The starting design was a 70-residue minibinder with an N-terminal strand followed by three helices, and the modelling could not place it on the target with any confidence. That target was a bacterial ABC transporter domain-containing protein. All structures and outcomes here come from prediction, with no affinity ever measured.

Target: MQKAIALHKARLGMVSAQAPLISNLDAWLNVALIRQYHENLPRDRARREVLASLDRFGMGAIADRRISSLEDQERFCIMLLRAAMVKRAVLVIDRPFQIMPDLQDARYVGRSLKWIDDLYEECHIFDYVWMKDHYGALHGEEH

Starting binder: MKLREYNPDPRGWKELLRILLRALFGPEGDRYLDELVEAIERRAGSDPERAIRVALEILRRIAEGEEEEE

The first mutant paired Glu5Arg in the binder's strand with Phe25Tyr in its first helix, and it scored below the start. Neither design settled into a reliable pose, so there were no contacts to explain the drop or assign it to either mutation.

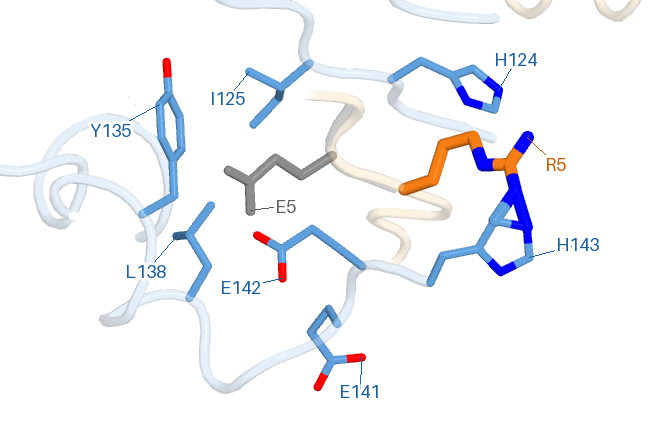
Glu5Arg near target Ile125, Tyr135 and Leu138, with the old side chain gray, the new one orange and target residues blue. Only one of the repeated predictions is pictured each time, with dashes for its possible hydrogen bonds; only those that persist from model to model count as bonds in the text.

Glu5Val outperformed the start in silico and became the running best. The binder now had a defined pose, with Val5 against the target's Ile125, Tyr135 and Leu138. Valine favors strands and carries no charge, so it probably suited this hydrophobic patch better than glutamate.

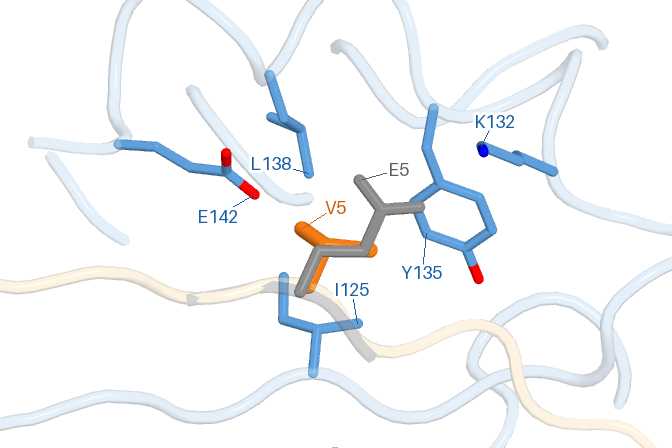
Glu5Val with target Ile125, Tyr135 and Leu138.

Leu56Gln, in the third helix, was computed to be unfavorable. Leu56 had rested against target Asp94, and with glutamine the pose became uncertain again. A polar amide may have been a poor substitute for leucine's packing, even beside an acidic residue.

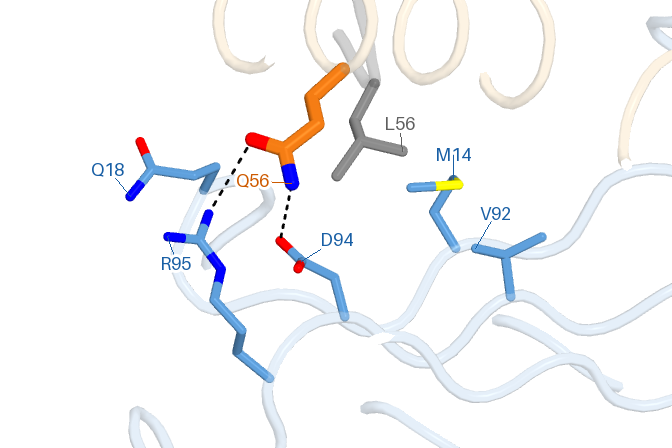
Leu56Gln with target Met14, Val92 and Asp94.

Tyr6Met with Pro10Val scored far below the running best. The binder's Tyr6 had packed against and hydrogen-bonded to target His124 while its backbone paired with Ile125 and Asp127. Pro10, in the loop after the strand, had lain against target Tyr128 and Trp130. The mutant had no dependable pose, and either mutation could have been responsible.

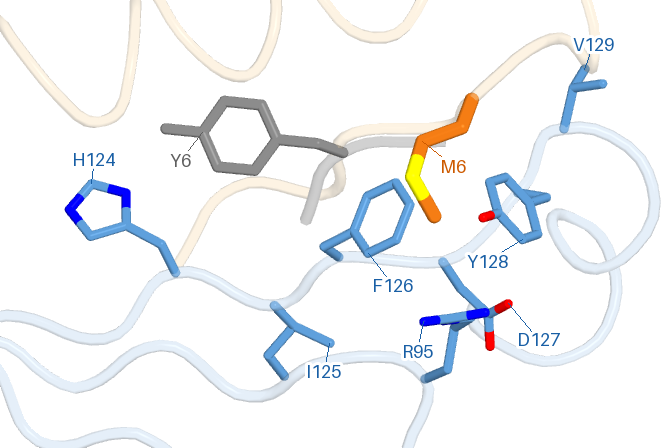
Tyr6Met with target His124, Ile125 and Asp127, the mutant laid onto the earlier design's pose.

Pro8Val outperformed the running best by a wide margin in silico and replaced it. Like the proline, Val8 touched target Phe126 and made a backbone hydrogen bond with Val129, but it also bonded to the backbone of Asp127. Proline has no amide hydrogen to donate, so replacing it likely completed the pairing between the binder and target strands.

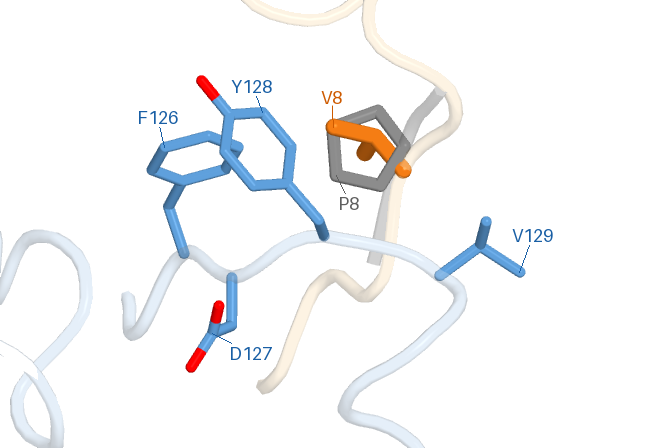
Pro8Val with target Phe126, Asp127 and Val129.

Pro10Met was computed to be strongly unfavorable. Proline's contacts with target Tyr128 and Trp130 gave way to an unresolved pose. This proline probably helped by holding the loop in shape and presenting its ring to the aromatics, which could also explain the earlier result with Pro10Val.

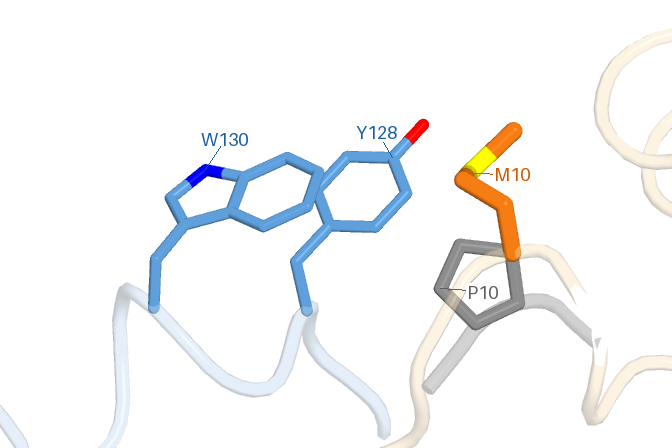
Pro10Met with target Tyr128 and Trp130.

Combining Val5Asp and Ile62Arg gave a mutant that underperformed in silico. Val5 had been touching target Ile125, Tyr135, Leu138 and His139, of which aspartate kept only Leu138. In the third helix, Arg62 lost isoleucine's contact with target Ile5. New contacts from binder Leu3 to His139 and Arg53 to Gln18 evidently did not compensate. Both mutations put a charge where there had been hydrophobic packing, so either may have hurt.

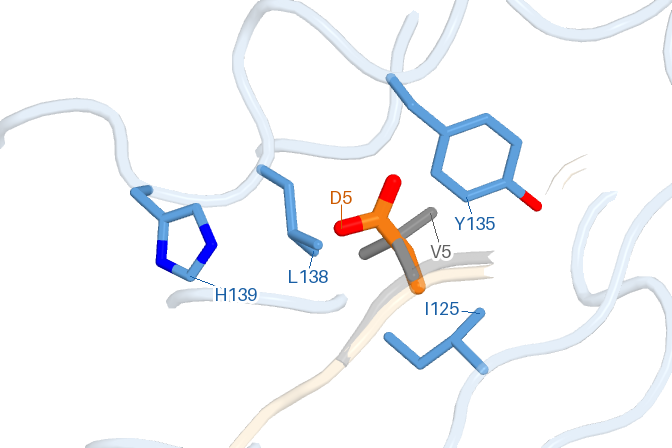
Val5Asp with target Ile125, Tyr135, Leu138 and His139.

Glu69Ser scored about level with the running best and was not kept. Neither side chain made lasting contact with the target from this spot in the binder's tail.

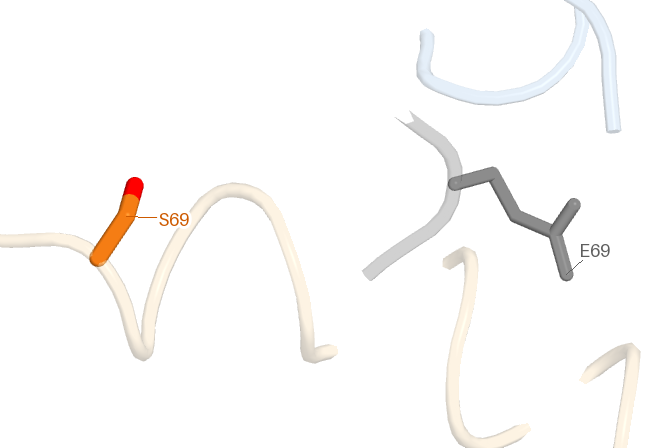
Glu69Ser, the old binder laid onto the new pose, with no target residue close enough to draw.

Asn7Val was computed to be roughly neutral and was set aside. Asparagine had hydrogen-bonded to target His139 and the backbone of Tyr128, and had touched Lys132. Valine instead packed against Val129 and Lys132. Elsewhere, binder Glu49 reached Trp130 while Val5 lost His139. The new packing may have offset the lost hydrogen bonds.

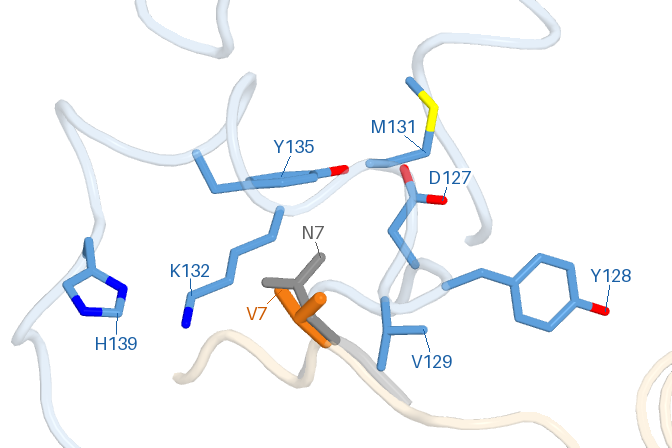
Asn7Val with target Tyr128, Val129, Lys132 and His139.

Glu67Arg made no appreciable difference in silico, so the running best stood. This tail residue traded a hydrogen bond to target Gln2 for bonds to the backbone of Ala10 and Leu12 and contact with Ile34. Binder Arg60 also reached Ala19. Contacts made by a presumably mobile tail seemed to count for little.

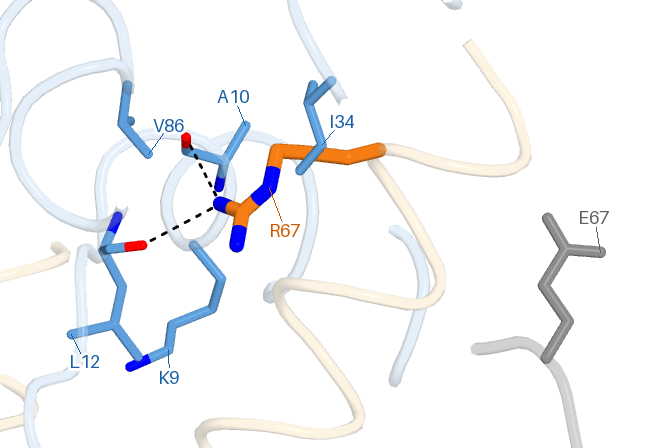
Glu67Arg with target Ala10, Leu12 and Ile34, the old binder laid onto the new pose.

Tyr6Trp together with Ala23Glu underperformed badly in silico. Tryptophan kept tyrosine's interactions with target His124 and the backbone pairing. Glu23, in the first helix, still touched His124 but brought a negative charge close to target Glu122, and binder Arg53 lost a backbone hydrogen bond to Gln18. Charge repulsion was a plausible cause, although the bulkier tryptophan could not be ruled out.

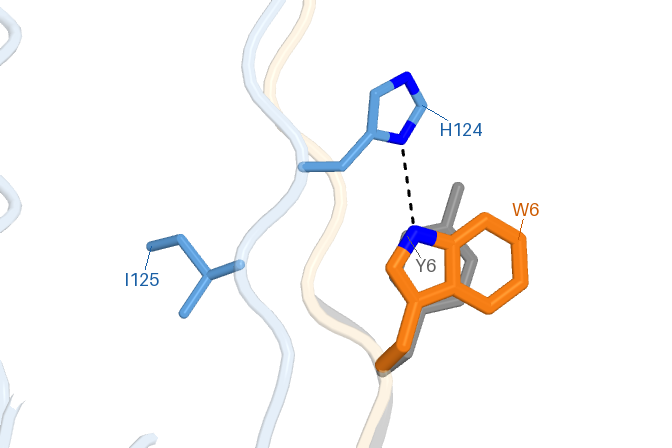
Tyr6Trp with target His124 and Ile125.

With Leu59Val, the mutant scored on a par with the running best and was dropped. This third-helix residue went from grazing target Leu12 to grazing both Leu12 and Met14. Binder residues 6, 19 and 20 gained contact with Phe126, while Val8 lost it, Ala23 lost His124 and Leu24 lost Val90. The packing appeared to shift without net gain.

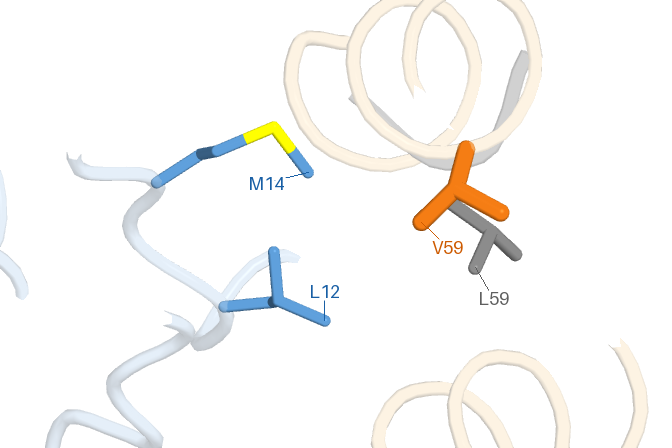
Leu59Val with target Leu12 and Met14.

Val8Thr scored far below the running best. Threonine kept the contact with target Phe126 and the backbone bonds to Asp127 and Val129, and only binder Arg53's backbone bond to Gln18 disappeared. The contacts hardly accounted for so large a drop. Since threonine is close to valine in shape, a hydroxyl in a nonpolar site may have been the problem.

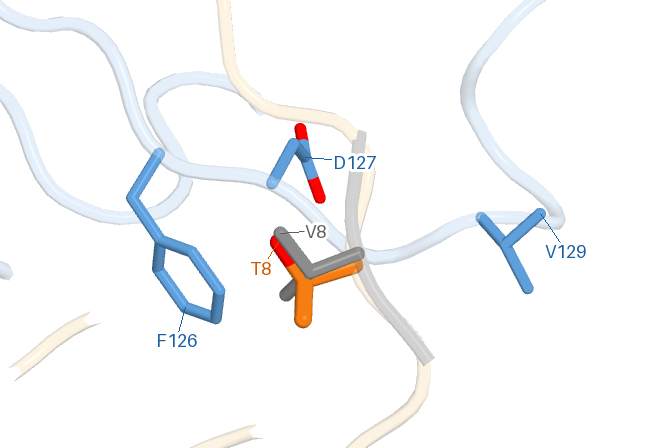
Val8Thr with target Phe126, Asp127 and Val129.

Glu67Tyr was computed to be neither favorable nor unfavorable and was not retained. Packing against target Gln2 replaced the hydrogen bond to it, again suggesting that the tail mattered little.

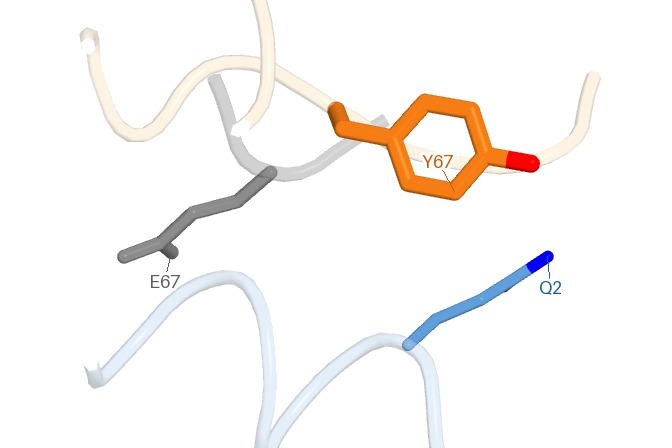
Glu67Tyr with target Gln2, the old binder laid onto the new pose.

Tyr6Leu plus Asp9Glu scored above the running best, and both mutations were carried forward. Leu6 gave up tyrosine's interactions with target His124 but kept the backbone pairing with Ile125 and Asp127. In the loop, the longer Glu9 packed against target Val129, which aspartate had only brushed. Binder Asn7 also gained Val129, and Arg60 gained Ala19. Neither mutation could be credited alone, but the tyrosine's hydrogen bond was dispensable in this combination.

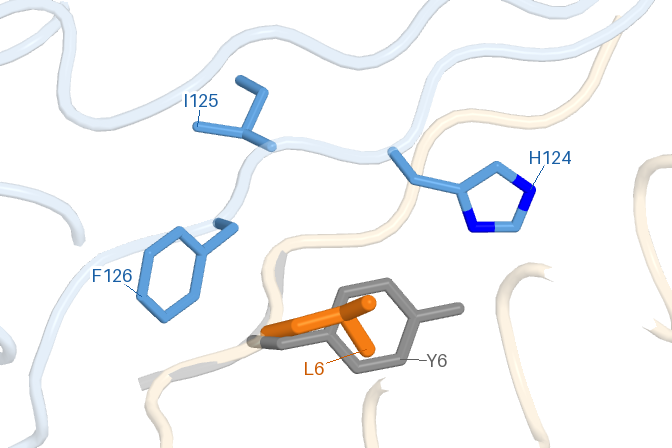
Tyr6Leu with target His124, Ile125 and Phe126.

Asn7Val with Glu15Asp performed much like the new running best in silico and was not adopted. Val7 kept asparagine's packing on target Val129 and Lys132 but lost the bond to the Tyr128 backbone. Position 15, in the first helix, stayed clear of the target with either acid. Binder Arg4 picked up His124, while Arg60 lost Ala19.

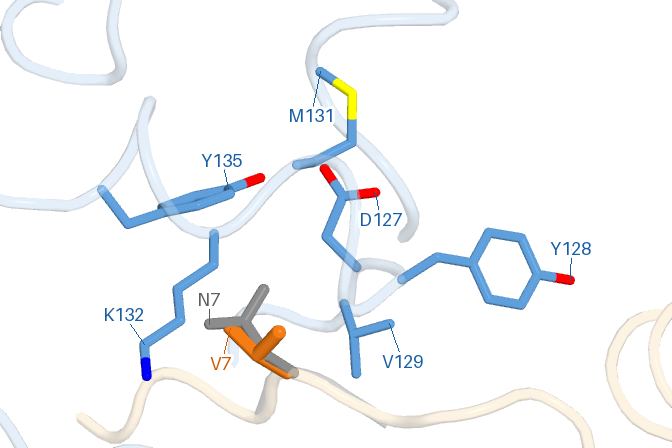
Asn7Val with target Tyr128, Val129 and Lys132.

Asn7Val alone also scored about even, leaving the running best unchanged. The same hydrogen bond was lost and the same packing kept, while binder Arg4 touched target His124 and Phe25 touched target Ile5. Position 7 apparently accepted either a small polar or a small hydrophobic side chain.

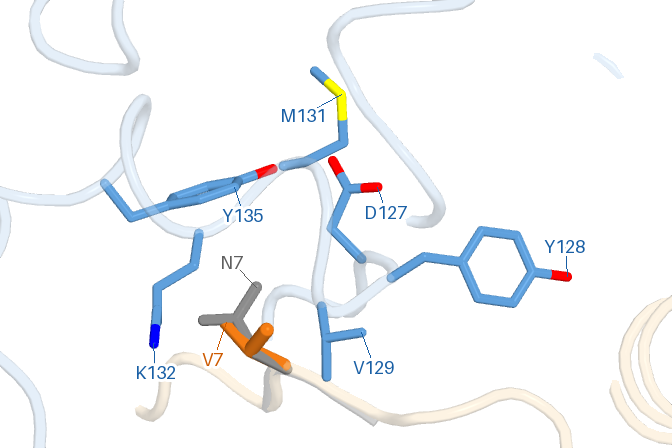
Asn7Val with target Tyr128, Val129 and Lys132.

The overall best design carried Glu5Val, Tyr6Leu, Pro8Val and Asp9Glu. It scored far above the start and had a confidently predicted interface.

Final binder: MKLRVLNVEPRGWKELLRILLRALFGPEGDRYLDELVEAIERRAGSDPERAIRVALEILRRIAEGEEEEE

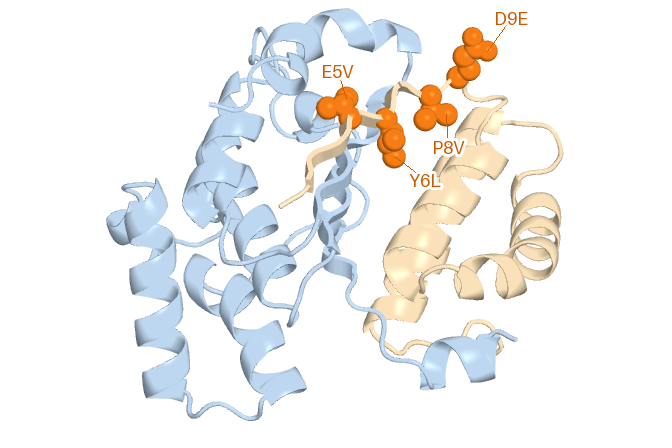
The final complex, with the target pale blue, the binder pale orange and the side chains that differ from the start as orange spheres.

For this target, the predictions favored a binder strand whose backbone, at positions 2, 4, 6 and 8, paired with the target from Cys123 to Val129. Position 8 did best with valine, which offered both an amide hydrogen and a nonpolar side chain for Phe126. Valine was also favored at position 5, joining Leu3 on the patch around target Ile125 and Leu138. Leu6 and Glu9 were favored as a pair, and Pro10 was preferred against target Tyr128 and Trp130.

The helices supplied further, mostly hydrophobic packing. Binder Leu16, Ile52 and Leu56 met target Phe126, Leu20 and Ala23 met His124, and Ile62 met Ile5. Of these, only Leu56 was mutated on its own.

The predictions argued against proline or threonine at position 8, replacing Pro10, and glutamine at 56. Less firmly, since the evidence came largely from paired mutations, they disfavored charges at 5 and 62 and an acid at 23 near target Glu122. The substitutions tried at 7, 15, 59, 67 and 69 made little computed difference.